# Antibody Fv variants against a Planctomycetota plasmid stabilization system protein

Target, plasmid stabilization system protein: MRYRVLLSDELLAGVERHLDYLEQQSGGPGVAARWWEKAVEQVLSLDQMPNRCPLAPENDFEELTIRMLIVDRCLFLFTVDEKESVVRVLKMRHGSQSPRPL

Starting Fv, numbered sequentially along each chain: VH: EVQLLESGGGLVQPGGSLRLSCAASGFRIRLYGMNWVRQAPGKGLEWVSSIEGGRGSTYYADSLKGRFTISRDNSKNTLYLQMNSLRAEDTAVYYCARVSKFALYIWGQGTLVTVSS VL: QSVLTQPPSASGTPGQRVTISCTGTSSNLGAGNDVSWYQQLPGTAPKLLIYGNNKRPSGVPNRFSGSKSGTSASLAISGLRSEDFADYYCGTINYSEGSVVFGGGTRLEIK

Predicted complex (target, then binder):
């Protein structure tokens, strides 16, 4: 079964902030571009077997089942809607940041 | 099912302008690095311009010196190349290409631009 | 200077193996950027043959192989066939400069 992967506006805004951070740290755009090119392939791969990903600590705050996909120390937090066959990627954070309510 | 289709090529006089389009299907253009690459008759591949996935930062080959502008319309899932102050040496087939696996993975079939008096 | 140098031509006979070289600089291939290879059959758009120095997209036969060492890269084609008559380009995305560079291309003739 294949799922439709939906990326929220909040997620995309978080991605853009992370890209700005990577650019500042590297002094150039190449590191940021390379990171996102890797990350987007992994995020969109959630169209198959999204339940392979571990549960996120954010579940302590939510009634929903929140899973995480890890890319280079960043966590992409998502839910799986089995009824609609949809994966909703809601937010990203760095793994060193504390989990917070969504 | 992933496809790119260029359009908007044609005959134009030197000094003129032309806007090329690249319609993307099977993926969201906002998410991927997109490129224009051209090939003059009998010549090799020459990179023209890129726009990054995500925030959309843009880059250009030095030889174009501000005459060309890459852009995208995410709601129409379409990449554009605005070409101004065209010269005979801009005559080429123009391809759009999508980045994946750190390479130009998906290519369109190209659109011909002829700059001639 | 982001220049990739290829021989302008190569040739072989059906069933043979041919290699096509691509020589870069310390600022492109020597800076850890991957090499990719593109095939352009007569009258068609380029098609990716090799990414990540030595990896094949789905549908590309394993008789096409790539390698990279330092500033040099190579495309090898074994078991040459008449349909391999094409132009072959090496290329790299230079992430430190935000640019894309191609070699000048190699016309492969099958005799």
């Amino acid at each position: 079964m294949r799922y439709r992967v939906l990326l929220s506006d909040e997620l995309l805004a978080g991605v853009e902030r992370h890209l700005d951070y990577l650019e500042q740290q590297s002094g150039g755009p190449g590191v940021a571009a390379r990171w996102w090119e890797k990350a987007v392939e992994q995020v969109l791969s959630l169209d198959q077997m999204p339940n392979r990903c571990p549960l996120a600590p954010e579940n302590d705050f939510e009634e929903l089942t929140i899973r995480m996909l890890i890319v280079d120390r960043c966590l992409f937090l998502f839910t799986v809607d089995e009824k609609e066959s949809v994966v909703r990627v809601l937010k990203m954070r760095h793994g060193s940041q504390s989990p917070r309510p969504l | 099912e992933v496809q790119l289709l260029e359009s908007g090529g044609g005959l134009v006089q030197p000094g003129g302008s032309l806007r090329l389009s690249c319609a993307a299907s099977g993926f969201r253009i906002r998410l991927y690095g997109m490129n224009w690459v051209r090939q003059a008759p009998g010549k090799g591949l020459e990179w023209v311009s890129s726009i990054e996935g995500g925030r959309g930062s843009t880059y250009y080959a030095d030889s174009l010196k501000g005459r060309f502008t890459i852009s995208r319309d995410n709601s129409k899932n379409t990449l554009y190349l605005q070409m101004n102050s065209l010269r005979a040496e801009d005559t080429a087939v123009y391809y759009c290409a999508r980045v994946s696996k750190f390479a130009l993975y998906i290519w369109g079939q190209g659109t011909l631009v002829t700059v001639s008096s | 200077q982001s220049v990739l140098t290829q021989p302008p031509s190569a040739s072989g006979t059906p069933g043979q193996r041919v290699t096509i070289s691509c020589t870069g600089t310390s600022s492109n291939l020597g800076a850890g950027n991957d090499v990719s290879w593109y095939q352009q059959l007569p009258g068609t758009a380029p098609k990716l043959l090799i990414y990540g120095n030595n990896k094949r997209p789905s549908g590309v036969p394993n008789r096409f192989s790539g390698s990279k060492s330092g500033t040099s890269a190579s495309l090898a084609i074994s078991g040459l066939r008449s349909e391999d008559f094409a132009d072959y380009y090496c290329g790299t995305i230079n992430y430190s400069e935000g640019s894309v560079v191609f070699g000048g291309g190699t016309r492969l003739e099958i005799k």

All structures and binding changes are computed predictions, and none has been checked by experiment.

## The interface margins

In a word, the prediction for heavy-chain G54R+V99L is worse, and by far. In the template (the best design so far), G54 grazes target E16 and W36, and V99 grazes target E37. The variant cannot be placed reliably, perhaps because the larger side chains lack room.

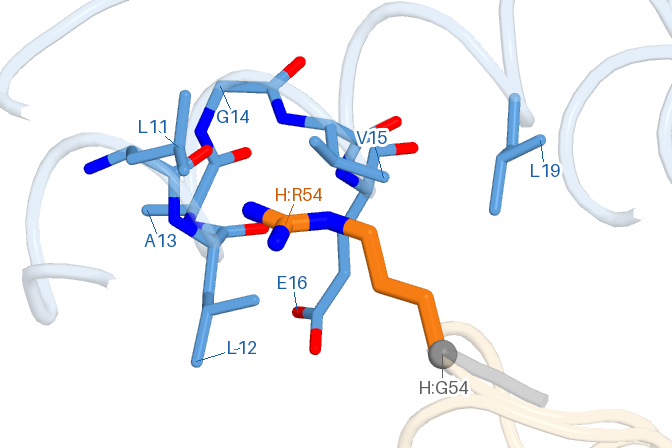
Heavy-chain G54R overlaid on the template pose near target L12, E16 and L19, with the old side chain gray, the new one orange and target residues blue. These views use one predicted model apiece and draw its polar contacts as dashes; only those that persist from model to model count as bonds in the text.

For heavy-chain Y105D plus light-chain D34Y, predicted binding moves sharply downward. Neither original residue touches the target consistently, and the variant has no dependable pose, so the contacts do not explain the loss.

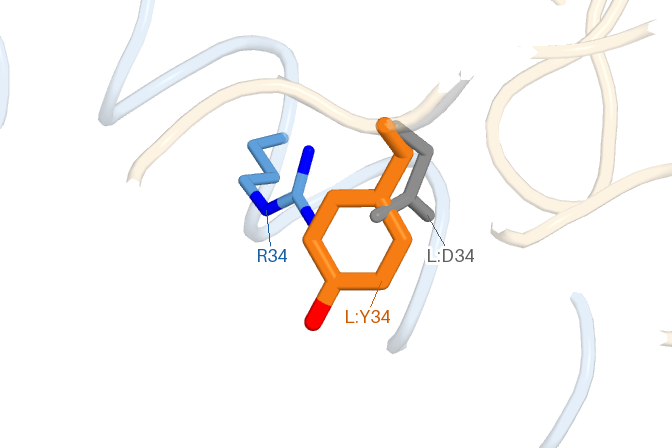
Light-chain D34Y overlaid on the template pose, with target R34.

## Contacts along the target's helices

With heavy-chain R30G+L31Y, the binder likely ranks far below the template. R30 lies against target L12 and forms a salt bridge with E16, while L31 meets target L7 and V40 and makes a backbone hydrogen bond to W36. No reliable pose emerges. Glycine cannot supply the salt bridge, and tyrosine may fit the hydrophobic patch less well.

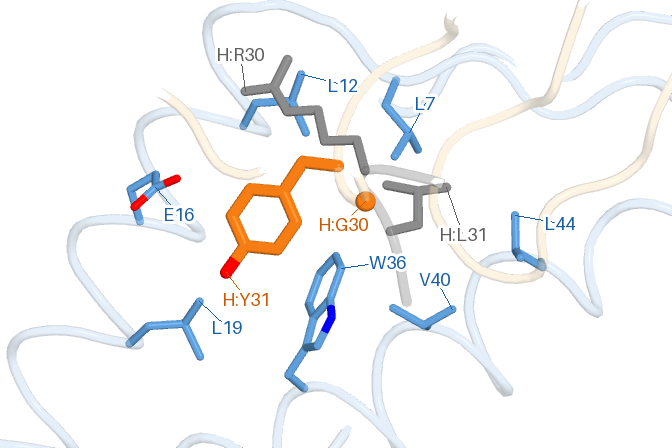
Heavy-chain R30G+L31Y, with target L7, L12, E16, W36 and V40.

The variant with heavy-chain F102D plus light-chain P57L is predicted to bind less tightly than the template. The F102 ring rests against target R34 and E37, whereas P57 has no consistent contact. Aspartate may be too short to replace that packing, but the pose is uncertain and either mutation could be responsible.

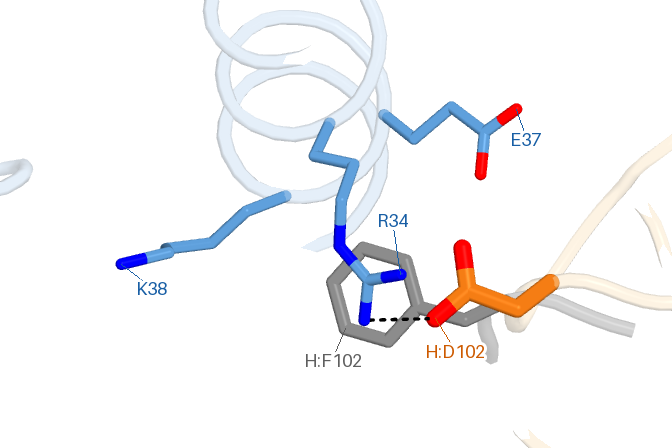
Heavy-chain F102D, with target R34, E37 and K38.

Heavy-chain S100T plus light-chain Y95R is expected to make the Fv bind far worse. S100 hydrogen-bonds to target E41, and Y95 covers target A33, R34 and E37 while hydrogen-bonding to E37. The variant finds no convincing placement. Threonine adds a branch, and arginine replaces a flat ring with a positive charge beside target R34, so either may disturb the fit.

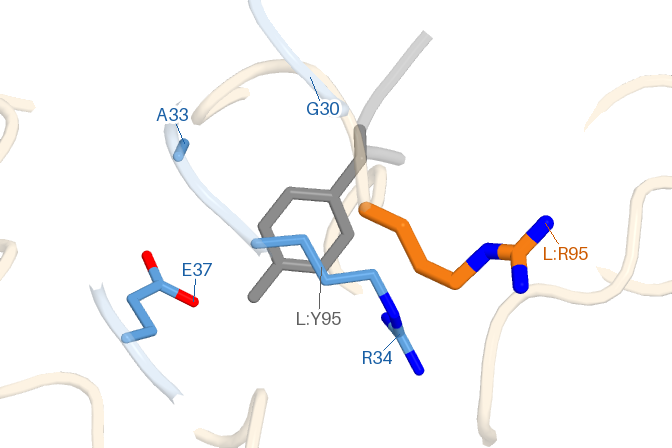
Light-chain Y95R overlaid on the template pose, with target A33, R34 and E37.

The one-word forecast for heavy-chain Y59E plus light-chain Y95E is neutral, and the template is retained. The Fv adopts a different pose: position 59 loses its contact with target P29, and position 95 leaves A33, R34 and E37 to brush target R4 and L6. The tie therefore does not show that glutamate can replace either tyrosine at the original site.

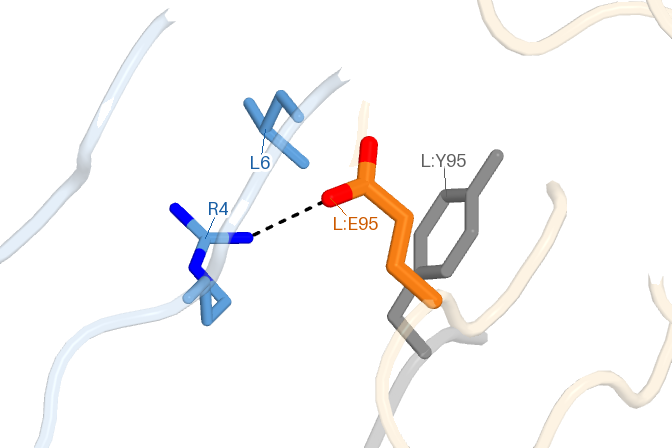
Light-chain Y95E with target R4 and L6, the template superposed on the new pose.

## The heavy-chain loops and the hydrophobic patch

Heavy-chain L31F+Y32G sends predicted binding steeply down. In the template, these residues together cover target L7, V40 and L44. The variant's placement is unresolved. Enlarging one side chain while deleting its neighbor plausibly spoils the match to this nonpolar surface.

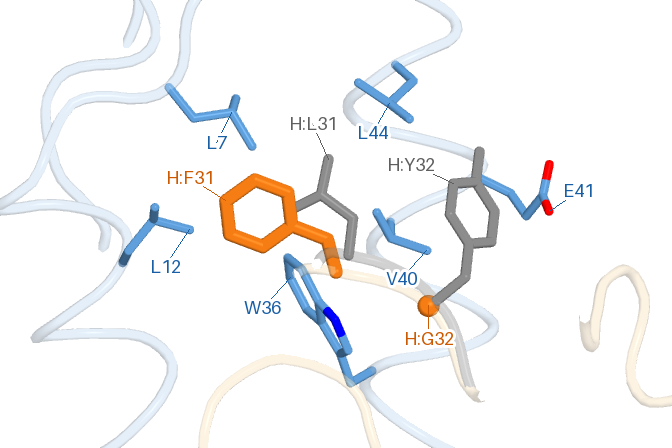
Heavy-chain L31F+Y32G overlaid on the template pose, with target L7, W36, V40 and L44.

Heavy-chain Y32Q+G53A probably puts the binder well below the template. Y32 contacts target L44, and G53 just reaches target W36. No trustworthy pose is obtained. Glutamine is a more polar partner for leucine, and the added methyl at 53 may crowd the tryptophan.

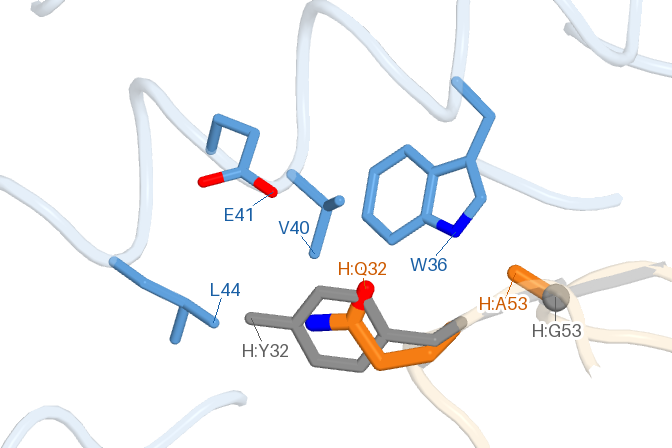
Heavy-chain Y32Q+G53A overlaid on the template pose, with target W36, V40 and L44.

With heavy-chain L31W plus light-chain Y95T, the complex is modelled as much less tight than the template's. It also lacks a credible pose. Tryptophan may be too bulky where leucine meets target L7 and V40, and threonine is probably too small to span target A33, R34 and E37.

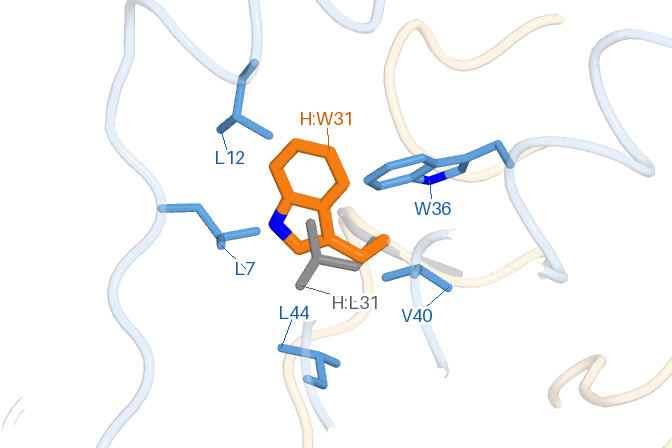
Heavy-chain L31W overlaid on the template pose, with target L7, W36 and V40.

## CDR-H3 and the light chain around target R34

Heavy-chain S100H+F102D makes the Fv a far poorer binder in the prediction. The pair alters both the serine that bonds to target E41 and the ring against target R34 and E37. Losing both contacts could account for the drop, although no new pose is firm enough to show this.

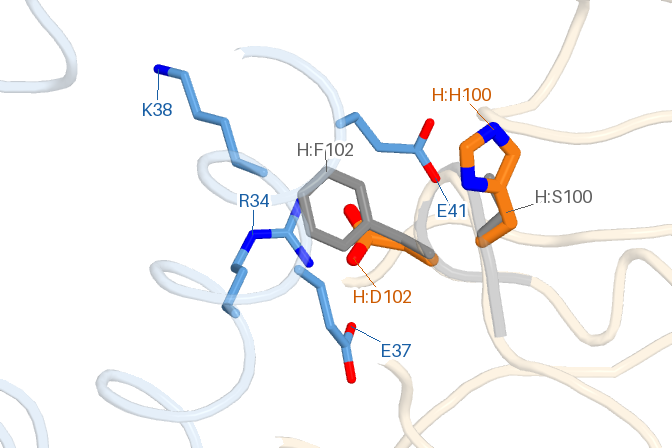
Heavy-chain S100H+F102D overlaid on the template pose, with target R34, E37 and E41.

Summed up briefly, heavy-chain F102E plus light-chain V100T is predicted to be far better, and it becomes the template. E102 gives up the contact with target E37 but still lies along R34, now forming a salt bridge with it. Light-chain N33 also gains a hydrogen bond to that arginine. Glutamate's extra methylene may give it reach that aspartate lacks. Light-chain position 100 has no regular target contact before or after, yet an indirect contribution cannot be excluded.

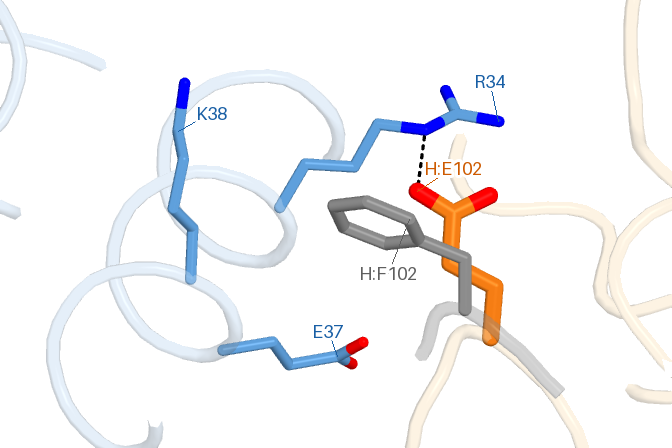
Heavy-chain F102E, with target R34, E37 and K38.

For heavy-chain V99A plus light-chain N33F, the computed direction of binding is strongly downward. The pose changes: position 99 loses its slight contact with target E37, and F33 only skims target R4. Phenylalanine cannot make the asparagine side chain's hydrogen bond to target R34, which may contribute.

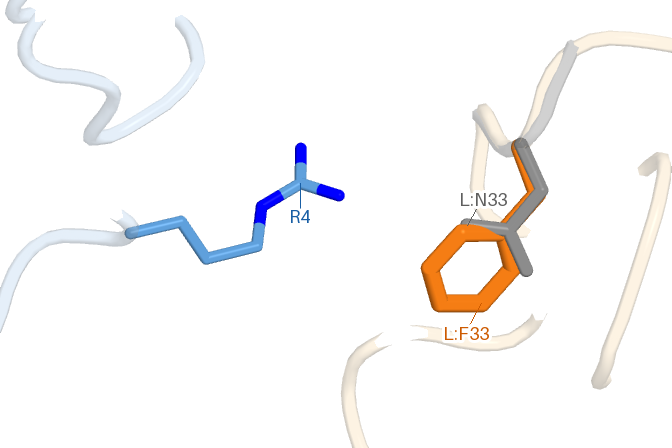
Light-chain N33F with target R4, the template superposed on the new pose.

With heavy-chain R55K plus light-chain Y95F, the Fv is expected to rank below the template. R55 lies against target E16 and L19 and forms salt bridges with D20 and E23. In the variant's altered pose, K55 instead meets target L44, and F95 trades target G30, A33, R34 and E37 for packing and a backbone hydrogen bond with R4. Both mutations are conservative, which suggests that arginine's broad guanidinium group, tyrosine's hydroxyl or both help hold the original pose.

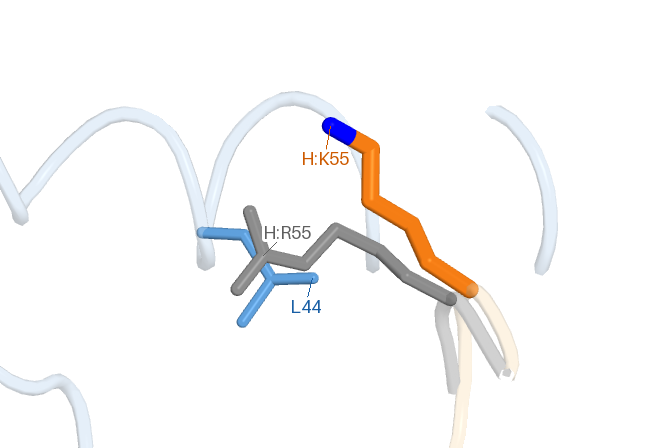
Heavy-chain R55K with target L44, the template superposed on the new pose.

## CDR-H1, CDR-H2 and CDR-H3

The heavy-chain R28M+L31Y complex is predicted to be less tight than the template's. Position 28 loses a marginal contact with target L7. Y31 keeps the backbone hydrogen bond to target W36 and sits against W36 and V40, but gives up L7 and L44. Elsewhere, heavy-chain E52 gains packing with target A33, and R55 exchanges packing against target E16 for a salt bridge and a bond to its backbone. Heavy-chain Y32 loses target V40, and light-chain N33 loses its bond to target R34. The ring appears to fit, but at the cost of hydrophobic coverage.

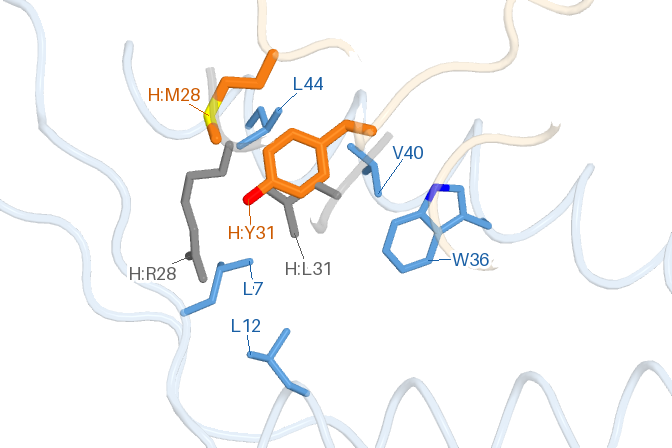
Heavy-chain R28M+L31Y, with target L7, W36, V40 and L44.

Heavy-chain E52P+E102F is predicted to make the Fv bind better, and both mutations are carried forward. Position 52 loses its faint contacts with target P29 and A33. The restored F102 rests against target R34 and E37 in place of the salt bridge. Heavy-chain R55 gains a salt bridge with target E16 but loses L19, while L31 loses target L44 and Y32 loses target V40. These exchanges do not clearly explain the gain. Proline may stiffen CDR-H2 usefully, but its effect is not isolated.

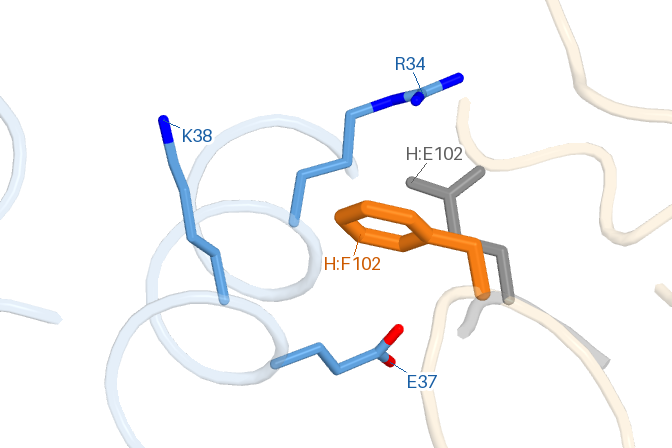
Heavy-chain E102F, with target R34, E37 and K38.

## The overall interface

This variant is the best overall and is predicted to bind far better than the starting Fv, with a moderately confident interface. Because heavy-chain position 102 has reverted, only heavy-chain E52P and light-chain V100T distinguish it from the start. Neither residue contacts the target consistently, so their joint benefit is presumably indirect.

Final Fv: VH: EVQLLESGGGLVQPGGSLRLSCAASGFRIRLYGMNWVRQAPGKGLEWVSSIPGGRGSTYYADSLKGRFTISRDNSKNTLYLQMNSLRAEDTAVYYCARVSKFALYIWGQGTLVTVSS VL: QSVLTQPPSASGTPGQRVTISCTGTSSNLGAGNDVSWYQQLPGTAPKLLIYGNNKRPSGVPNRFSGSKSGTSASLAISGLRSEDFADYYCGTINYSEGSTVFGGGTRLEIK

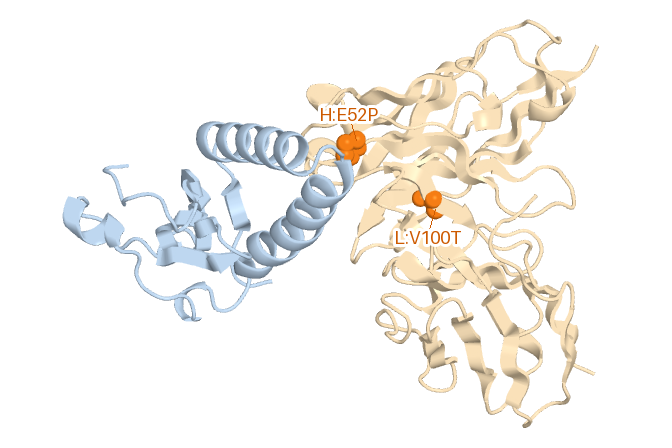
The final complex, with the target pale blue, the binder pale orange and side chains that differ from the start as orange spheres.

## What the target wants from a binder

The predictions favor positive side chains facing the target's acidic residues: heavy-chain R30 at E16, R55 at E16 and D20, and K101, which pairs with E41 in the final model. They favor leucine at heavy-chain 31 against target L7 and V40, and tyrosine at heavy-chain 59 against P29. Light-chain 95 is best kept as tyrosine, covering target G30, A33, R34 and E37 and hydrogen-bonding to E37. Heavy-chain 102 suits a side chain that can lie along target R34, either phenylalanine or glutamate. Heavy-chain P52 and light-chain T100 are favored together.

The predictions argue against aromatic residues at heavy-chain 31, aspartate at 102, replacing Y32 or S100, and enlarging G53 or G54. Every tested replacement of light-chain Y95 accompanies a changed or uncertain pose. Since all mutations come in pairs, these cautions describe patterns rather than isolated effects.